# Editing a minibinder against a Flavobacteriaceae GIY-YIG catalytic domain-containing protein

Target sequence: MAKLEKALEEIKIYENNFRHPNLEKLEVSGLYDLFPENGTEYKIEKSWPEQWIFCGESGIYIFLDENLEIAYIGKANHFGNRFGSYFSSGVEKKCILIQNWKTIPRYVVTVAVPLTSKFENSSLEGYLLSKIVTTDNTAENKR

Starting binder: SEAARNARIRRAQRELLEAVKEKFGDDLAASVLAQLGLTEASFDPSNVSSSLRFLAALYDRLQ

A model of the two together, with the target as the first chain:
Amino acid sequence: MAKLEKALEEIKIYENNFRHPNLEKLEVSGLYDLFPENGTEYKIEKSWPEQWIFCGESGIYIFLDENLEIAYIGKANHFGNRFGSYFSSGVEKKCILIQNWKTIPRYVVTVAVPLTSKFENSSLEGYLLSKIVTTDNTAENKR
Amino acid sequence: SEAARNARIRRAQRELLEAVKEKFGDDLAASVLAQLGLTEASFDPSNVSSSLRFLAALYDRLQ
């Protein structure tokens, strides 16, 4: 199972080799922790139930397990709206996973694609999926 | 499964073409495809390389 570092390398390759140099750059978030009560050894930018990093932006999201192994890659026109299909508030403000997962997501990374080039979200998604195998990008479940 | 992953990749590439048509119009999208020797019918989204060539050609036209 691929690690986050592989995805970050491929995003740099995509930016440098396939995007026009005059475009606004892709922006990659730090880690968002879905289950901060469990503790972590990683540097965390934000945690549930704080607002999503790049909440109103569009682009690509990466769901990661507790070891930073990639469970799922997807795209969103609005990250906050999209993540409502995956995560909801539980009792005591704990995150509830709405979907069934083979690899339980622990962290989220978002890659903001400038709104002026939003049409390329599908290209970046397809590129990353061509380079990265995940456990949960399957046709069996709607996502 | 590999088949399911490939289907997701094909869907993503088809959505690229539709997004470009929506933003820039059918005529520009068709012209960029024609520059690559393609039509919408012959554009094979199963090949990520073809979609990247399409995007590169589109960006050159938008400069």

All structures and changes in binding described here are computed predictions, not measurements.

## Round 1: isoleucine in place of Leu55, glutamate in place of Asp60

Both residues sit in the binder's third helix, with no assignable contacts because the starting design has no reliable placement. Predicted affinity is much higher, and the variant becomes the working design. Ile55 lies against target Phe119 and Glu120, while Glu60 grazes target His20. Either edit or both could be responsible.

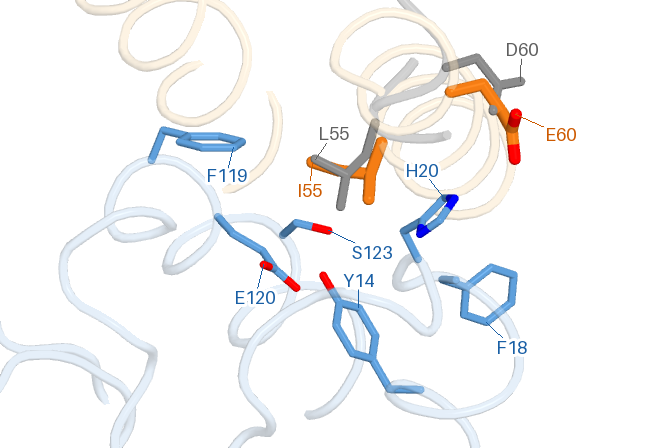
Isoleucine 55 and glutamate 60 near target His20, Phe119 and Glu120, with old side chains gray, new ones orange and target residues blue. In every panel, a dashed line is a polar contact in that particular model; some don't hold up in repeat predictions, and the text doesn't count them.

## Round 2: tyrosine in place of Ile9, glycine in place of Ala19

In the binder's first helix, Ile9 rests on target Leu129 and Ser130, and Ala19 on target Phe119. The pair comes out behind in the prediction and is dropped. Tyr9 finds no steady partner, Gly19 only brushes Phe119, and binder Arg5 loses its hydrogen bonds to the target backbone. Tyrosine may be too bulky here, and glycine may loosen the helix.

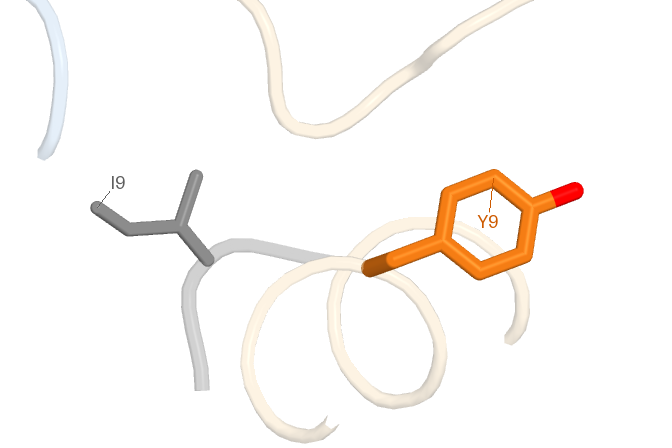
Tyrosine in place of Ile9, with the old binder overlaid on the new pose and no target residue near enough to draw.

## Round 3: tyrosine in place of Lys23, glutamine in place of Tyr59

Binder Lys23, in the first helix, touches target Phe119. Binder Tyr59, in the third, contacts target Leu23, Phe119 and Glu120, hydrogen-bonding to the last. The edits are predicted to be harmless together, but bring no gain and are not kept. Tyr23 retains Phe119 and bonds to the backbone of target Leu115; Gln59 retains Leu23 and bonds to the backbone of target His20. New polar contacts may offset those lost.

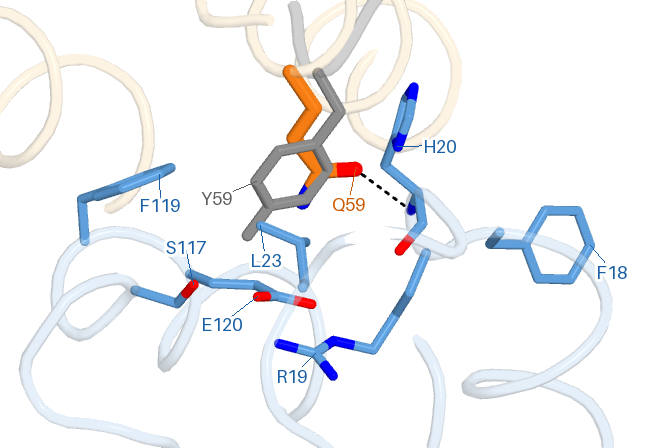
Glutamine in place of Tyr59, near target His20, Leu23, Phe119 and Glu120.

## Round 4: aspartate in place of Ser42, leucine in place of Ile55

Ser42 occupies a binder loop without steady target contact, and Ile55 meets target Phe119 and Glu120. The variant comes out far ahead in the prediction and becomes the working design. Asp42 also lacks a partner, while the restored Leu55 touches Glu120. Binder Glu15 and Tyr59 gain hydrogen bonds to target Ser122 and Ser117 respectively, though Arg5 and Arg8 shed some contacts. The binder may sit better overall, but neither edit can be credited alone.

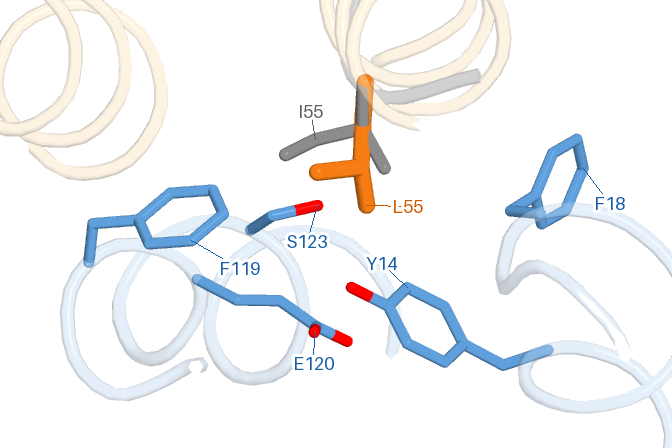
Leucine in place of Ile55, near target Tyr14, Phe18, Phe119 and Glu120.

## Round 5: methionine in place of Arg8, glutamine in place of Lys23

From the binder's first helix, Arg8 hydrogen-bonds to target Tyr72 and forms a salt bridge with target Glu125, while Lys23 leans on target Phe119. Predicted affinity is lower, so both stay. Met8 lies against target Asn137 and Thr138 instead, and Gln23 only skims target Thr116 and Phe119. Losing the charge pair is a plausible cost, though the edits are not separated.

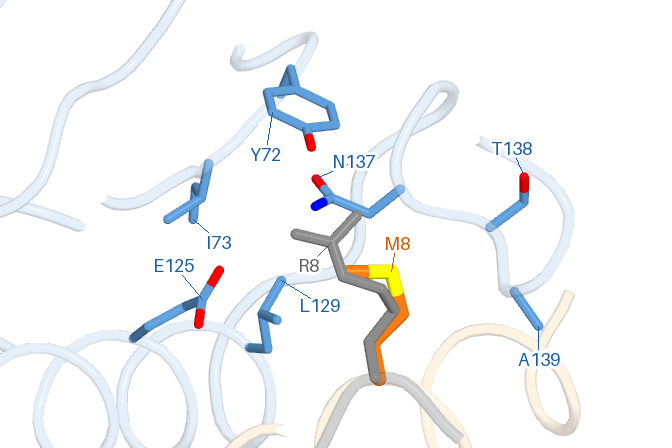
Methionine in place of Arg8, near target Tyr72, Glu125, Asn137 and Thr138.

## Round 6: leucine in place of Tyr59

Binder Tyr59 now touches target Arg19, Leu23, Phe119 and Glu120, with hydrogen bonds to Ser117 and Glu120. The edit is predicted to be very harmful and is rejected. No reliable placement remains. Leucine is hydrophobic but shorter and has no hydroxyl, so it probably cannot replace tyrosine's combination of packing and hydrogen bonding.

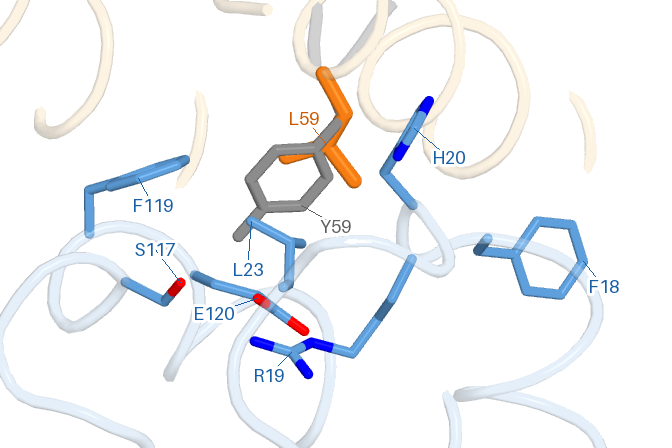
Leucine in place of Tyr59, overlaid on the earlier pose beside target Leu23, Ser117, Phe119 and Glu120.

## Round 7: phenylalanine in place of Arg5

Early in the binder's first helix, Arg5 hydrogen-bonds to the backbone of target Leu129 and Ser130 and touches Val133. The variant falls behind in the prediction, and arginine stays. Phe5 rests on target Leu129, Val133 and Asn137, but its ring cannot donate hydrogen bonds, which this stretch of backbone appears to favor.

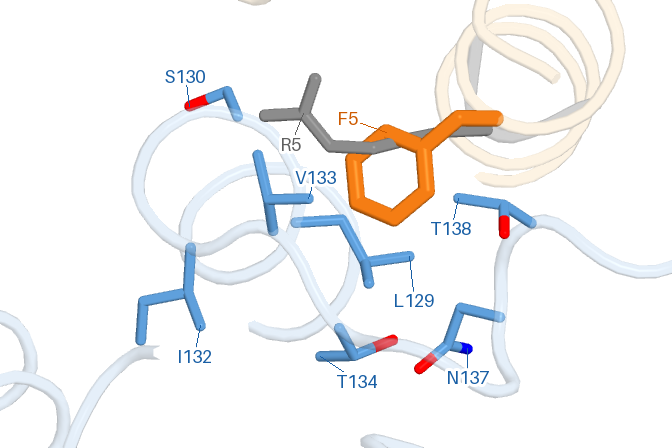
Phenylalanine in place of Arg5, near target Leu129, Ser130, Val133 and Asn137.

## Round 8: leucine in place of Phe24, isoleucine in place of Leu52

Phe24, in the binder's first helix, contacts target Phe119. Leu52, in the third, nestles against target Tyr14, Phe18 and Tyr127. Predicted affinity is much lower, and both edits are discarded. The binder's position becomes uncertain. Both replacements are hydrophobic, so shape may matter: one removes a ring, and the other moves a branch closer to the backbone.

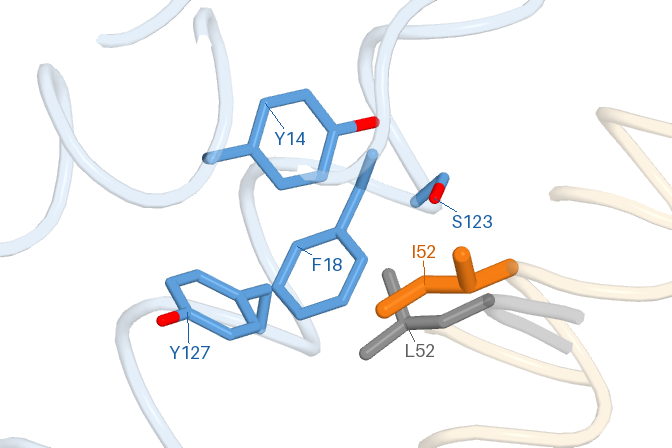
Isoleucine in place of Leu52, near target Tyr14, Phe18 and Tyr127.

## Round 9: histidine in place of Ile9, phenylalanine in place of Leu52

Binder Ile9 lies on target Leu129 and Ser130, and binder Leu52 on the aromatic cluster of Tyr14, Phe18 and Tyr127. This pair comes out far behind in the prediction and is set aside. No dependable pose emerges. Rigid rings may fit poorly where aliphatic side chains sat, although either edit could dominate.

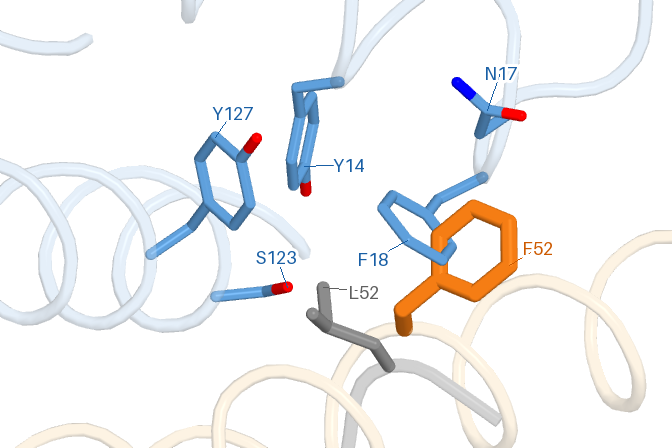
Phenylalanine in place of Leu52, overlaid on the earlier pose beside target Tyr14, Phe18 and Tyr127.

## Round 10: methionine in place of Tyr59

Binder Tyr59 reaches from target Arg19 and Leu23 to the hydrogen-bonding partners Ser117 and Glu120. With methionine, predicted affinity is far lower, so tyrosine remains. The variant cannot be placed with confidence. Like leucine, methionine lacks the polar group that tyrosine and glutamine offer, suggesting that hydrophobic contact alone is insufficient.

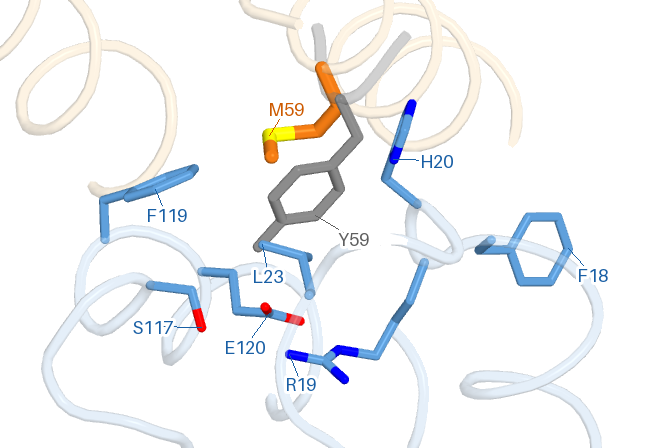
Methionine in place of Tyr59, near target Arg19, Leu23, Ser117 and Glu120.

## Round 11: asparagine in place of Arg8

Binder Arg8 pairs with target Glu125 and hydrogen-bonds to Tyr72. The edit is predicted to be harmful and is not adopted. Asn8 bonds to the backbone of target Asn137 and Thr138 and touches Asn141, while binder Arg11 takes up a salt bridge with Glu125. These substitutes apparently fall short of what a long, positive side chain supplies at position 8.

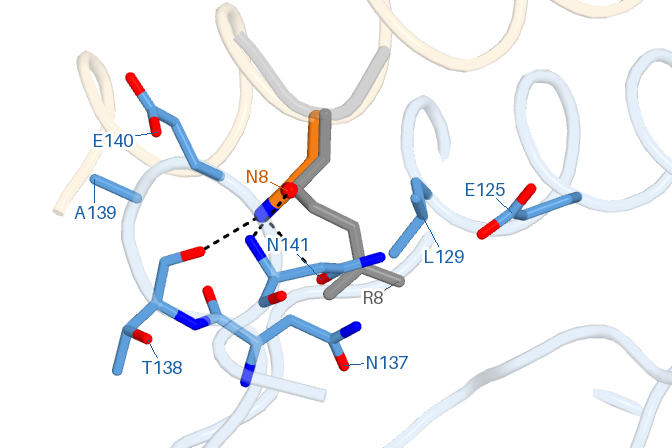
Asparagine in place of Arg8, near target Glu125, Asn137, Thr138 and Asn141.

## Round 12: threonine in place of Glu15, isoleucine in place of Leu16

Midway along the binder's first helix, Glu15 forms a salt bridge with target Lys75 and a hydrogen bond with Ser122, close to the like-charged Glu125. Leu16 touches target Ser123. The prediction puts the variant far behind, and it is dropped. It has no trustworthy pose. Threonine removes the charge, and two adjacent beta-branched residues may also strain the helix.

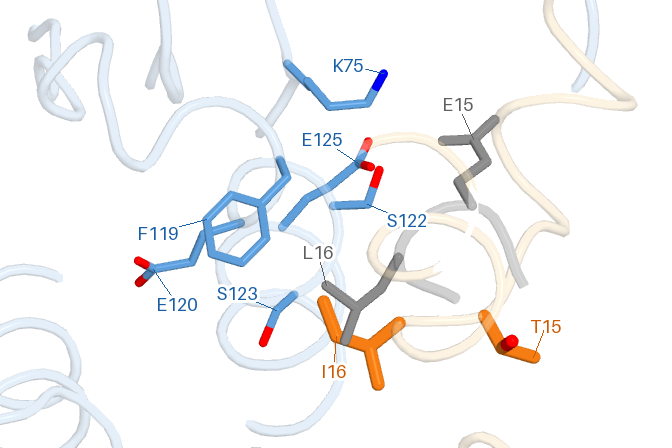
Threonine 15 and isoleucine 16, overlaid on the earlier pose beside target Lys75, Ser122, Ser123 and Glu125.

## Round 13: glutamate in place of Ala4, phenylalanine in place of Leu52

Ala4, in the binder's first helix, touches target Thr138, while Leu52 meets target Tyr14, Phe18 and Tyr127. The combination is predicted to be strongly harmful, leaving the working design unchanged. Glu4 contacts target Thr138 and Ala139 but approaches the negative Glu140. Phe52 keeps Phe18 and Tyr127 but loses Tyr14. Repulsion and a poorer fit could both contribute.

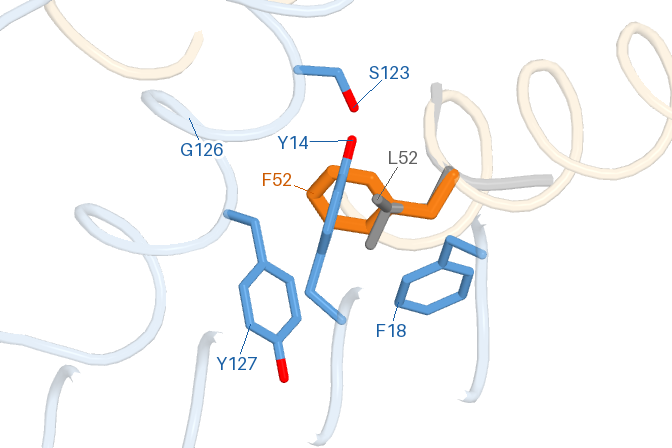
Phenylalanine in place of Leu52, near target Tyr14, Phe18 and Tyr127.

## Round 14: phenylalanine in place of Leu16

Binder Leu16 contacts only Ser123 on the target. Predicted affinity is higher, and phenylalanine enters the working design. Phe16 spreads across target Phe119, Glu120, Ser122 and Ser123. Binder Arg8 adds contacts with target Tyr72 and Leu129 and a hydrogen bond to the Ile73 backbone, while binder Ala4 leaves Thr138. The broad ring probably covers helical surface that leucine left unused.

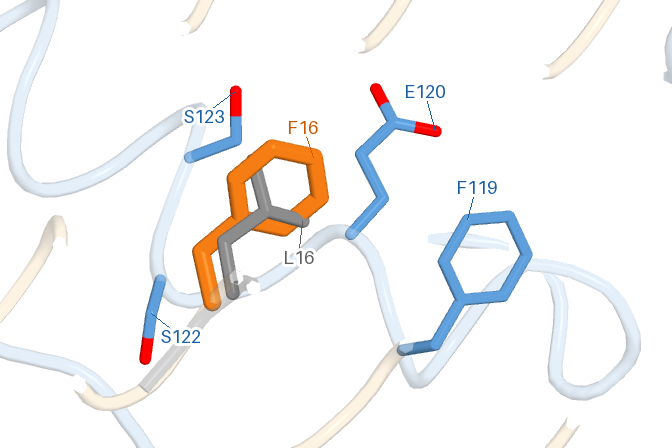
Phenylalanine in place of Leu16, near target Phe119, Glu120, Ser122 and Ser123.

## Round 15: leucine in place of Ile9, glycine in place of Tyr59

Binder Ile9 sits on target Leu129 and Ser130, and binder Tyr59 supplies packing and hydrogen bonds around target Ser117 and Glu120. The variant comes out far behind in the prediction and is rejected. No convincing pose survives. Removing the tyrosine side chain is the likelier cause, given the earlier single edits there, so little is learned about Leu9.

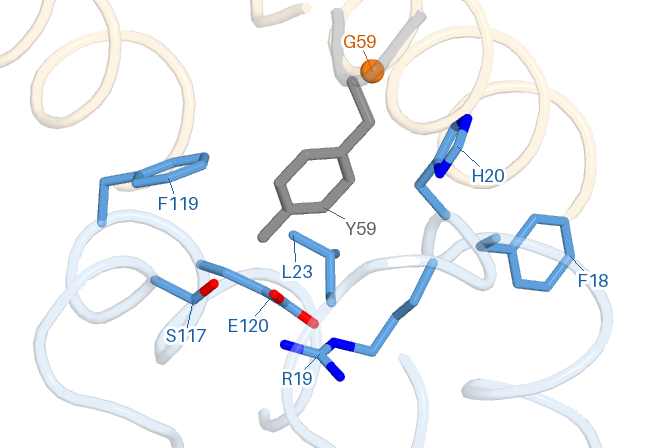
Glycine in place of Tyr59, overlaid on the earlier pose beside target Leu23, Ser117, Phe119 and Glu120.

## Round 16: glutamine in place of Arg5

Binder Arg5 donates hydrogen bonds to the backbone of target Leu129 and Ser130 and brushes Val133. Predicted affinity is essentially unchanged, and the working design keeps arginine. Gln5 bonds to target Asn137 and the backbone of Leu129 and Ile132. Set beside phenylalanine, this suggests that hydrogen bonding matters more than charge here.

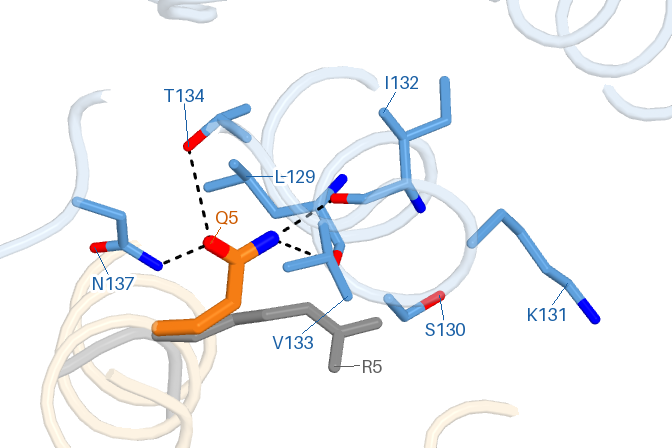
Glutamine in place of Arg5, near target Leu129, Ile132 and Asn137.

## Round 17: leucine in place of Ala19, isoleucine in place of Leu52

Binder Ala19 touches target Phe119, and binder Leu52 touches target Tyr14, Phe18 and Tyr127. The prediction gives much lower affinity, and neither edit is kept. Both replacements retain those partners, but binder Arg8 loses its recently gained contacts. Crowding may shift the binder, though the contacts do not clearly explain so large a drop.

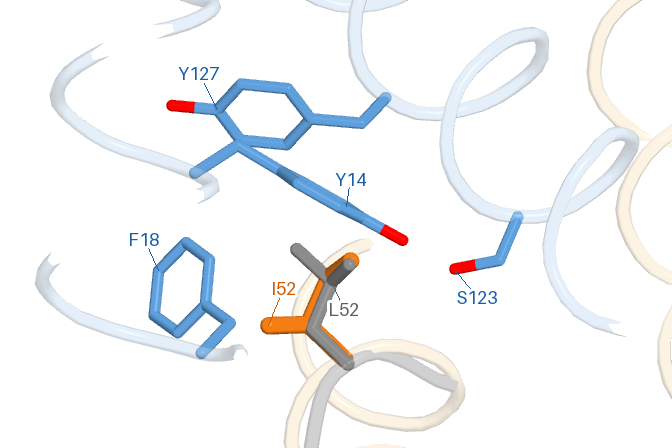
Isoleucine in place of Leu52, near target Tyr14, Phe18 and Tyr127.

## The resulting design

The best design comes from round 14: SEAARNARIRRAQREFLEAVKEKFGDDLAASVLAQLGLTEADFDPSNVSSSLRFLAALYERLQ

It carries Phe16, Asp42 and Glu60, has a confidently modelled interface, and comes out far ahead of the start in the prediction. Asp42 and Glu60 make no steady target contact, so their roles remain unexplained.

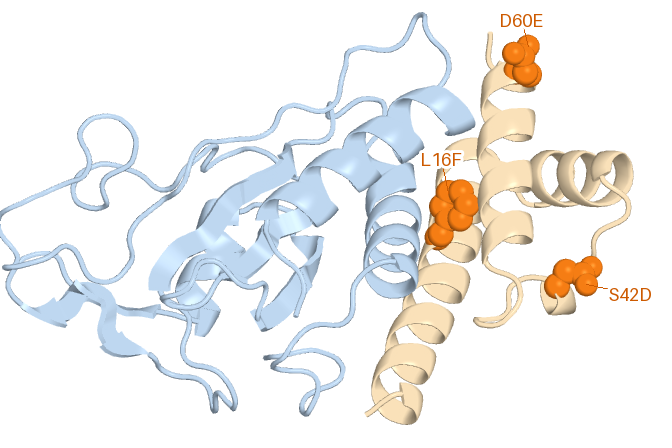
The final complex, with the target pale blue, the binder pale orange and side chains that differ from the start as orange spheres.

## What this target wants from a binder

The predictions favor first and third binder helices that surround target Phe119, using Phe16, Ala19, Val20, Lys23, Phe24, Leu58 and Tyr59. Single edits support a broad ring at binder position 16 and tyrosine at 59, where it both packs and hydrogen-bonds. They also favor arginine at 8, facing target Glu125, and a hydrogen-bond donor such as arginine or glutamine at 5.

Paired edits give weaker support for binder leucines at 52 and 55 against the target's aromatic cluster, isoleucine at 9, glutamate at 15 and alanine at 19. The predictions disfavor nonpolar replacements at 5 and 59 and uncharged ones at 8. Less certainly, they argue against rings at 9, isoleucine or phenylalanine at 52, and a negative charge at 4 beside target Glu140.